Target, an archaeal endonuclease: MKGVYCLVIELKGGMDVSVGCLGVLGFRKGFYVYVGSALNSLESRVGRHLRVEKKRFWHIDYLLEHAVVVDVVYAESSGRVECGIAERINRKLMPIPGFGCSDCGCGSHLFYSSGIEEAKEAIKEAFTGVGLKPQTTIFKASL

Starting design, a 65-residue minibinder: QPLPLPPYRFLQRVLERVERAQARGTDADGADGADDAAGGERRVTPASRENYRRLREALRRPPAQ

The site centers on the target helix bearing L42, E43, V46 and L50, and the mostly basic loop from R51 to W58. Target residues 64–70, M1, Y74, T137 and F139 surround it. The binder lays helix 1 against the central helix, follows the basic loop with a long connector containing short helix 2, and sets helix 3 beside target L50, V52 and V68.

Every effect on binding described here comes from computation, as do the structures; nothing is measured. Each step edits the current lead, the best design so far. Residues belong to the binder unless marked as the target's.

## Step 1

What do L5Y, D36N and R43M do?

Prediction: They are computed to be about neutral, so the starting design remains the current lead. In the connector, M43 loses arginine's salt bridge to target E65 but keeps the backbone hydrogen bond to target K54. It also removes a positive charge near target R56, which may compensate. P6 takes over from position 5 in bonding to target Y74.

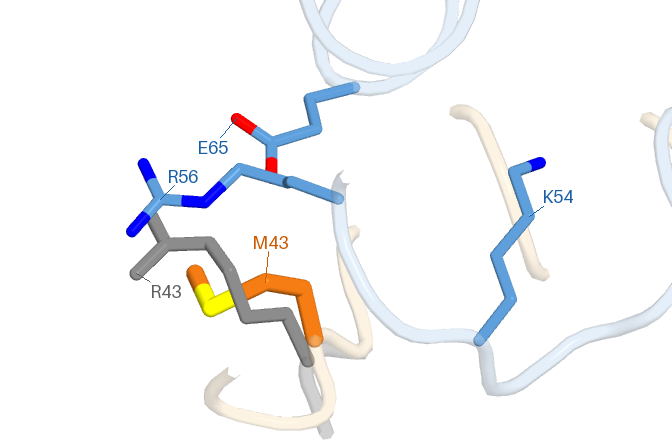
R43M is shown with the old side chain in gray, the new in orange, and target K54, R56 and E65 in blue. Only one of the repeated predictions is pictured each time, with dashes for its possible hydrogen bonds; the description keeps to bonds found in a majority of the models.

## Step 2

How do L11A, R49G and R54W fare?

Prediction: They are expected to hurt greatly, leaving no reliable bound structure. In helix 1, L11 rests against target T137 and F139, which alanine may be too short to reach. In helix 3, tryptophan replaces an arginine bonded to the target V69 backbone, and glycine could loosen the helix.

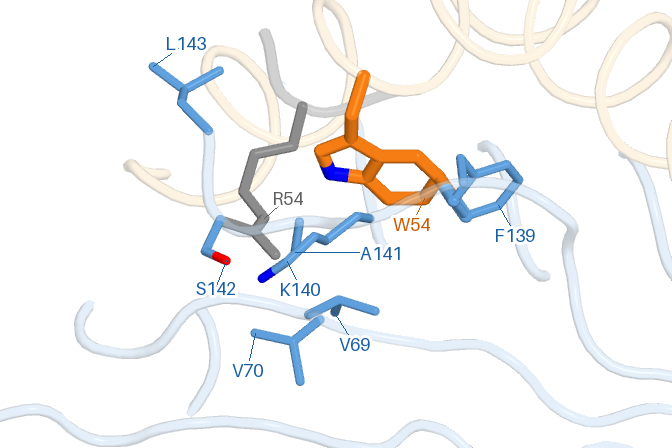
R54W is shown near target V69, F139 and S142.

## Step 3

What follows from V14K, D35W, E41K and N51I?

Prediction: Affinity is expected to fall sharply, and the binder's placement becomes uncertain. Lysine brings a charge to where V14 meets target V46. Isoleucine cannot reproduce the side-chain hydrogen bond from N51 to the target V69 backbone. Either could matter.

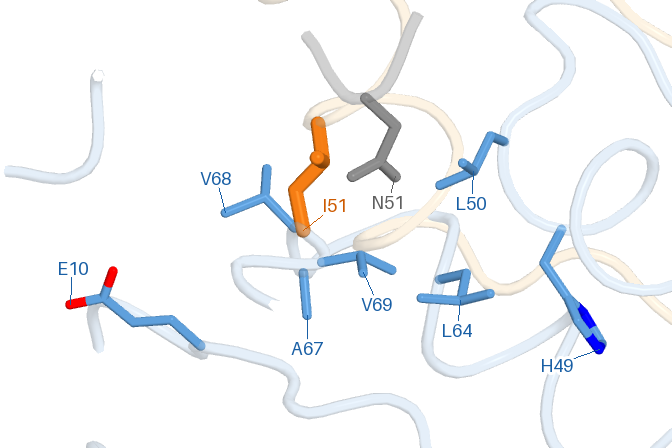
N51I is overlaid on the earlier pose beside target L50, V68 and V69.

## Step 4

Do D36G, S48N and R49E help or hurt?

Prediction: They are expected to hurt. Early in helix 3, S48 hydrogen-bonds to the backbone of target V52, whereas the longer asparagine bonds to that of target L64. Connector residues T26 and D27 also lose their hydrogen bonds, suggesting a looser hold on the basic loop.

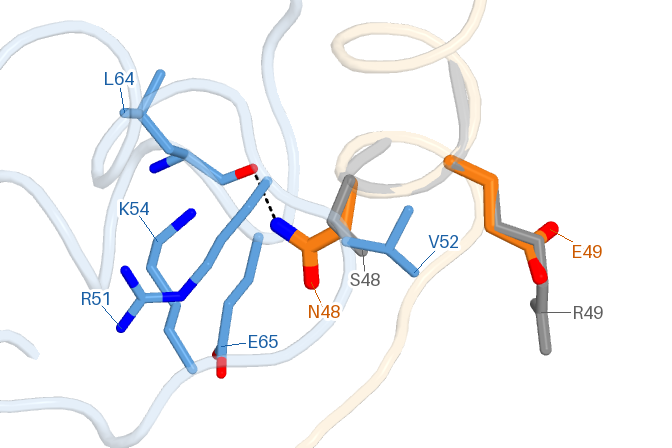
S48N and R49E appear with target V52 and L64.

## Step 5

What about L11Q, V18T and R54V?

Prediction: The set is computed to be strongly unfavorable. Q11 keeps contact with target T137 but loses target F139, and V54 gives up the bond to target V69. T18 gains a hydrogen bond to the target G47 backbone, apparently too little to make up for these losses.

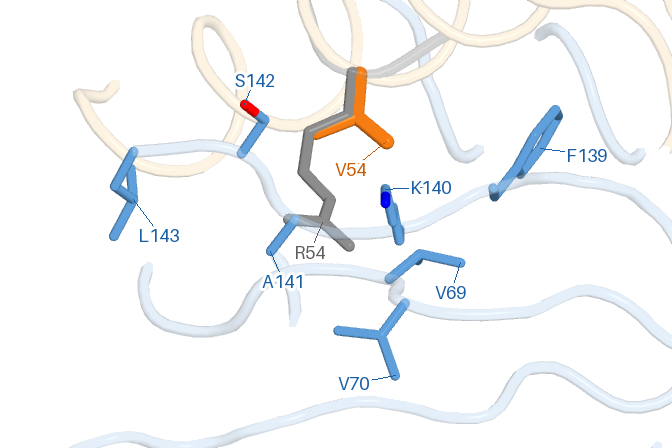
R54V is drawn with target V69, F139 and S142.

## Step 6

How does the binder respond to F10E, V44L and A47L?

Prediction: They are expected to reduce affinity greatly, and no dependable pose emerges. In helix 1, F10 nestles among target M1, L42, V46 and Y74, next to target E43. Glutamate would put a negative charge in oily surroundings beside another acid. The two leucines might also crowd their neighbors.

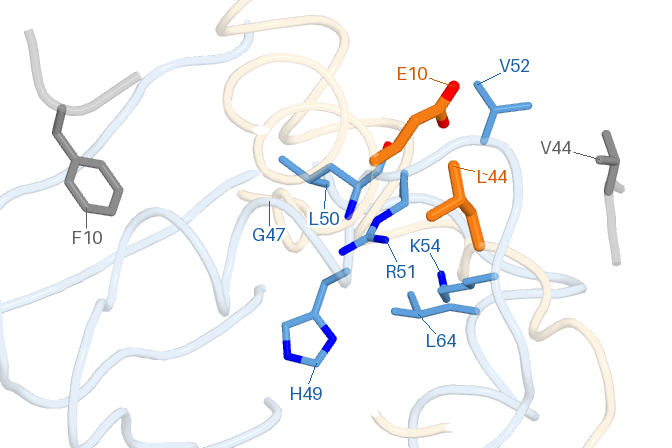
F10E and V44L are overlaid on the earlier pose, with target L50, R51 and V52.

## Step 7

Where do D29M, N51Q, Y52R and A58N take the design?

Prediction: They are expected to hurt badly, with the docking left unresolved. Glutamine may overshoot the bond N51 makes to target V69. Y52 and A58, also in helix 3, lie against target V52 and F139, nonpolar surfaces that may suit arginine and asparagine poorly.

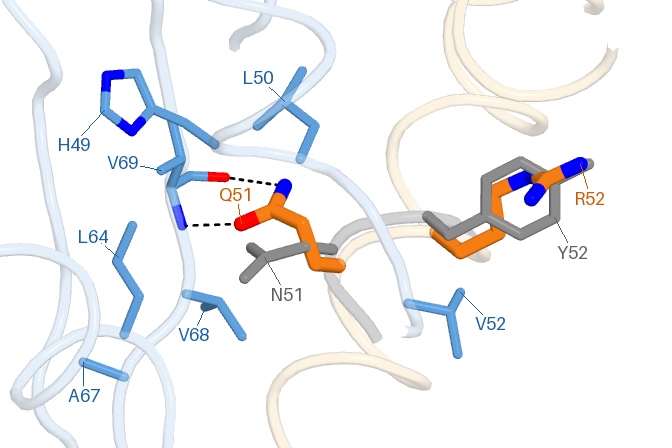
N51Q and Y52R appear beside target L50, V52 and V69.

## Step 8

What is the effect of R13T, V14I, E41I and S48E?

Prediction: It is computed to be highly unfavorable, and the complex cannot be modelled with confidence. Threonine cannot keep helix 1's salt bridge to target E43, and glutamate may be too large for serine's place against target V52.

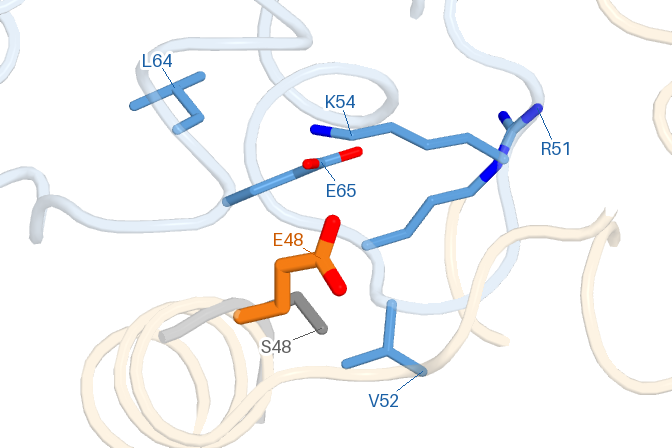
S48E is shown among target V52, L64 and E65.

## Step 9

How do D35E, V44I, N51D and R54Y compare with the current lead?

Prediction: They are expected to reduce affinity steeply, with no trustworthy pose. N51 and R54 both hydrogen-bond to the target V69 backbone. Aspartate lacks asparagine's donor group and tyrosine has a different reach from arginine, so both bonds may be lost.

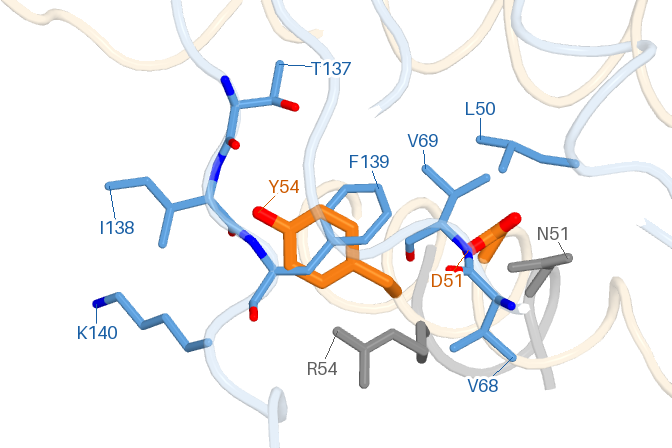
R54Y and N51D are overlaid on the earlier pose near target V68, V69 and F139.

## Step 10

What happens with R13Q, T45D and E50L?

Prediction: They are expected to hurt severely, and the binding mode is unclear. Charge offers a possible reason: Q13 cannot form a salt bridge with target E43, while connector residue T45, which touches target E65, becomes an acid facing an acid.

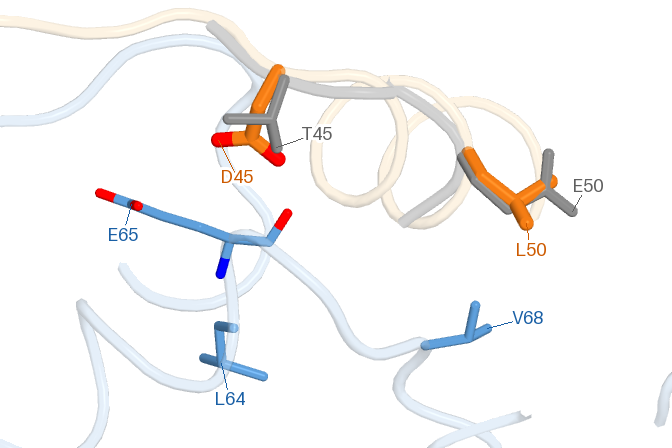
T45D and E50L are drawn with target L64, E65 and V68.

## Step 11

Are R43E, S48A and L55I favorable or unfavorable?

Prediction: They are computed to be very unfavorable, yielding no convincing complex. Alanine lacks the hydroxyl for bonding to target V52, and isoleucine's branching may disturb the fit of helix 3 against target L50. E43 also reverses the charge facing target E65.

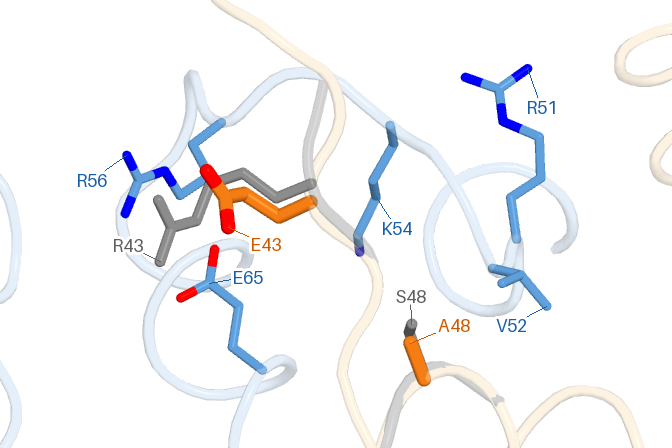
R43E and S48A appear with target V52, R56 and E65.

## Step 12

What if R43E comes with D27V and E50A instead?

Prediction: This set is expected to reduce affinity, though less drastically. V27 loses the salt bridge to target R51, and E43 loses both its backbone bond to target K54 and its pairing with target E65. A50 only grazes target V68. The connector seems to loosen from the basic loop.

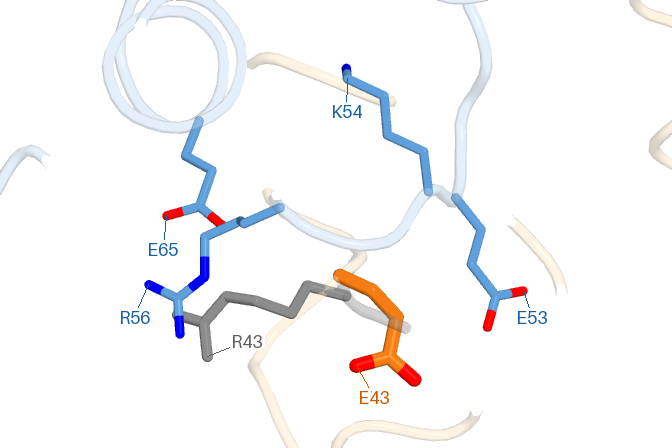
R43E is shown beside target K54, R56 and E65.

## Step 13

How do D32N, E41P, R43H and A58V fare?

Prediction: They are expected to help, and all four pass into the current lead. H43 keeps the backbone bond to target K54 and, being mostly neutral, may sit more comfortably by target R56. Proline may stiffen the connector. Yet N32 loses a salt bridge to target R45 and V58 only brushes target F139, so the contacts do not clearly explain the gain.

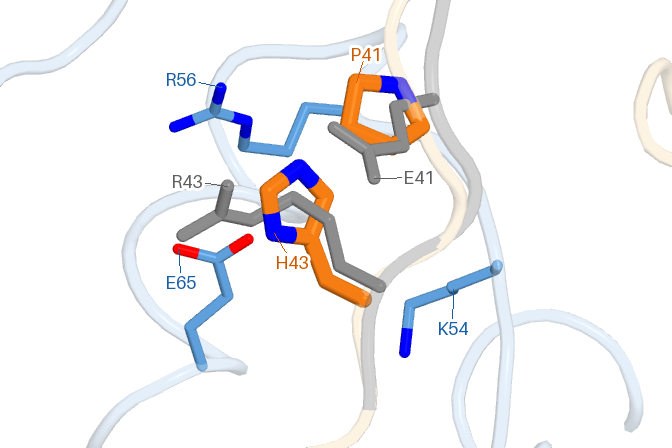
R43H and E41P are drawn with target K54, R56 and E65.

## Step 14

What do D35A, R49L and R61Q do?

Prediction: They are expected to enhance affinity, and this variant becomes the current lead. In helix 3, L49 settles against target V52, which arginine only skims, a plausible hydrophobic gain. In helix 2, A35 gives up the contacts D35 has by now formed with target F57, W58 and H59, so the set succeeds despite that loss. Q61 has no lasting contact.

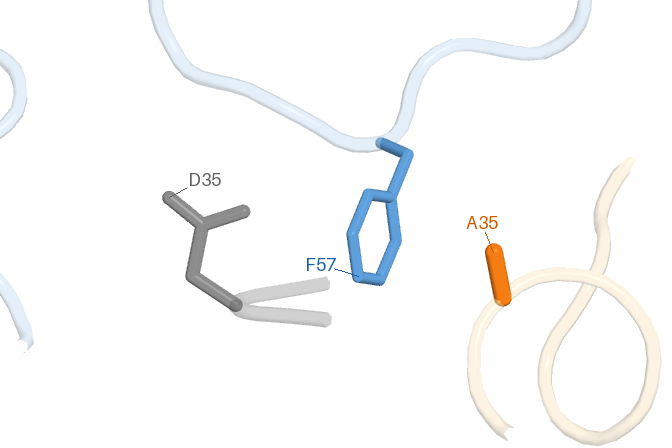
D35A is shown near target F57, with the old binder laid onto the new pose.

## Step 15

What follows from F10V, V14P and L55M?

Prediction: They are computed to be strongly unfavorable, with no settled placement. Valine would fill much less of F10's space by target L42 and Y74. Proline lacks a backbone NH and probably distorts helix 1 where it meets target E43 and V46.

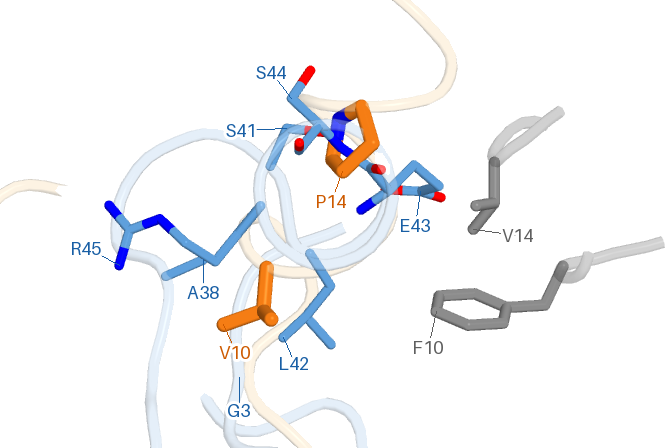
F10V and V14P are overlaid on the earlier pose by target L42 and E43.

## Step 16

Do F10N, R17Y and H43S help or hurt?

Prediction: They are expected to hurt greatly, leaving the pose in doubt. Small, polar asparagine is an unlikely substitute for F10's ring. Also at risk are R17's hydrogen bonds to target S41 and S44, and H43's to target R56.

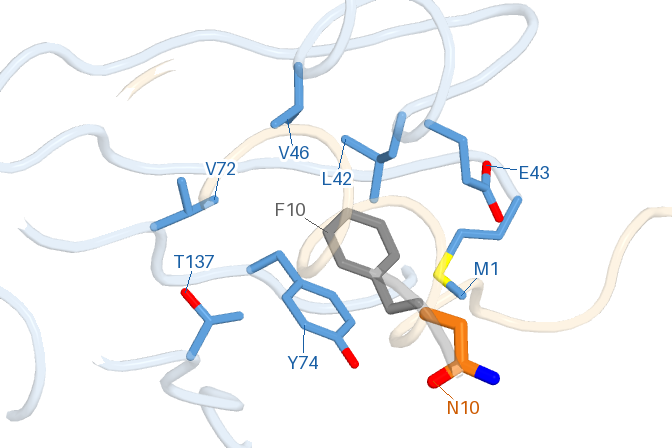
F10N is overlaid on the earlier pose among target M1, L42, V46 and Y74.

## Step 17

What about V14W, H43F and E50Q?

Prediction: They are expected to reduce affinity sharply, and no reliable complex results. V14 sits directly against the target helix at E43 and V46, where tryptophan's bulk could push the two helices apart. F43 would also lose histidine's hydrogen bond to target R56.

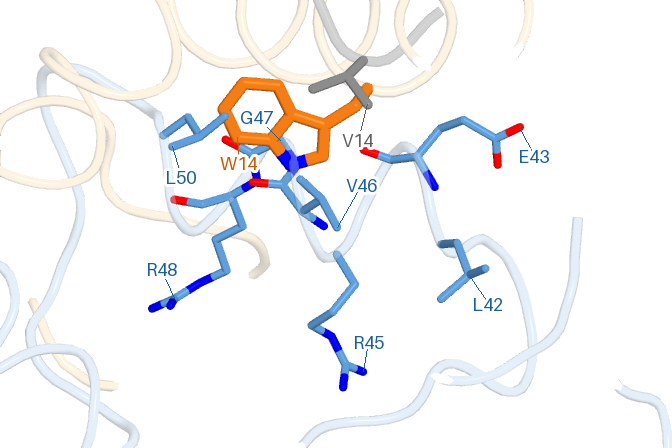
V14W is overlaid on the earlier pose against target E43, V46 and G47.

## Step 18

How does the binder respond to P6E, G33D and R56Q?

Prediction: The edits are computed to be favorable and join the current lead. E6, at the start of helix 1, only grazes target M1, Y74 and Q135, while D33 and Q56 make no consistent contact. The benefit may be indirect, since the connector gains contacts: D27 and D29 with target S44, and A31 with target R45.

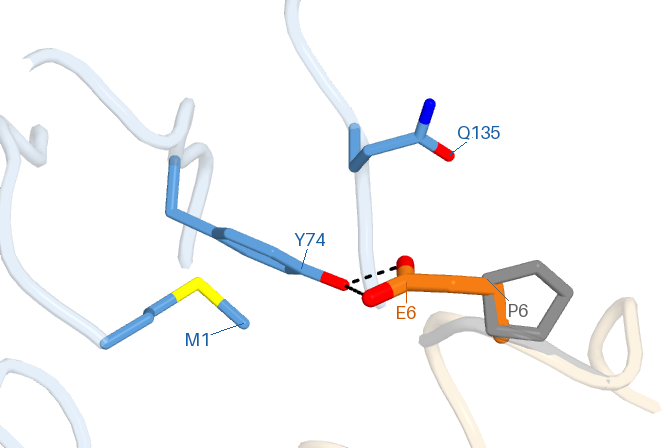
P6E appears with target M1, Y74 and Q135.

## Step 19

What is the effect of F10M, D29L and S48M?

Prediction: They are expected to hurt severely, with no credible docking. M10 is hydrophobic but lacks phenylalanine's flat ring. The other two edits remove side chains that hydrogen-bond, D29 to target S41 and S44, and S48 to target V52. Any of the three could be responsible.

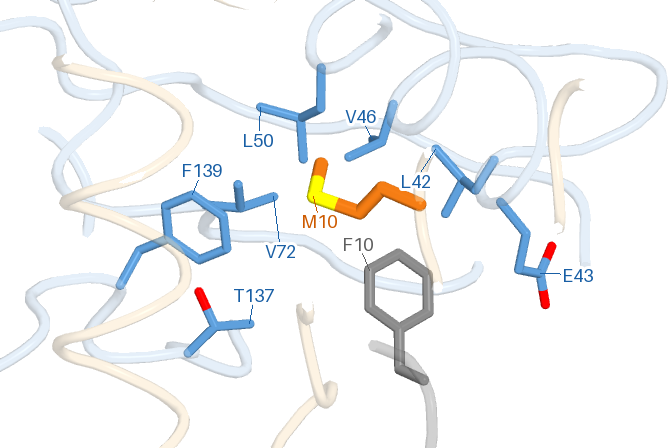
F10M is overlaid on the earlier pose near target L42, E43 and V46.

## The overall best design

The design from step 18, which also carries the edits of steps 13 and 14, is predicted to bind far better than the start: QPLPLEPYRFLQRVLERVERAQARGTDADGANDAADAAGGPRHVTPASLENYRRLQEVLRQPPAQ

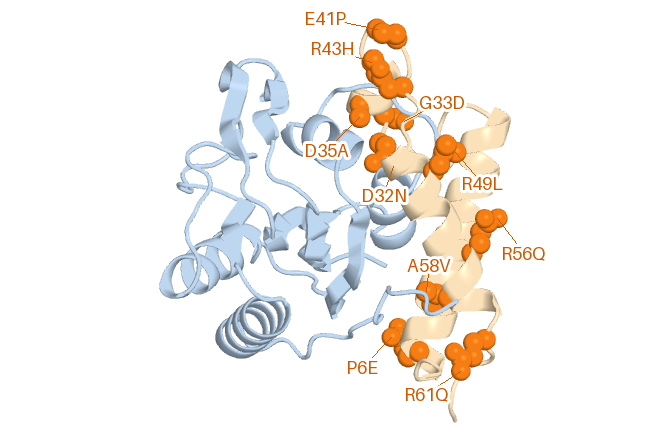
The final complex shows the target in pale blue and the binder in pale orange, with side chains that differ from the start as orange spheres.

## What this target wants

Because edits always come in groups, preferences at single positions are inferences. On helix 1, the predictions favor aromatic F10 against target M1, L42 and Y74, followed by aliphatic L11, V14 and V18, with R13 and R17 beside target E43.

Along the connector, they favor acids at 27 and 36 to pair with target R51, a hydrogen-bonding side chain at 29, and a backbone bond from position 43 to target K54, which histidine preserves. T45 suits the neighborhood of target E65.

On helix 3, they favor small, polar S48 and the amide of N51, which bond to the backbone of target V52 and V69 respectively. L49 and Y52 cover target V52, while R54 and V58 meet target F139.

The predictions disfavor sets that replace F10, put charge, bulk or proline at 14, alter S48 or N51, or place acids at 43 or 45. The computed gains come from editing the connector and the edges of the interface while leaving this core in place.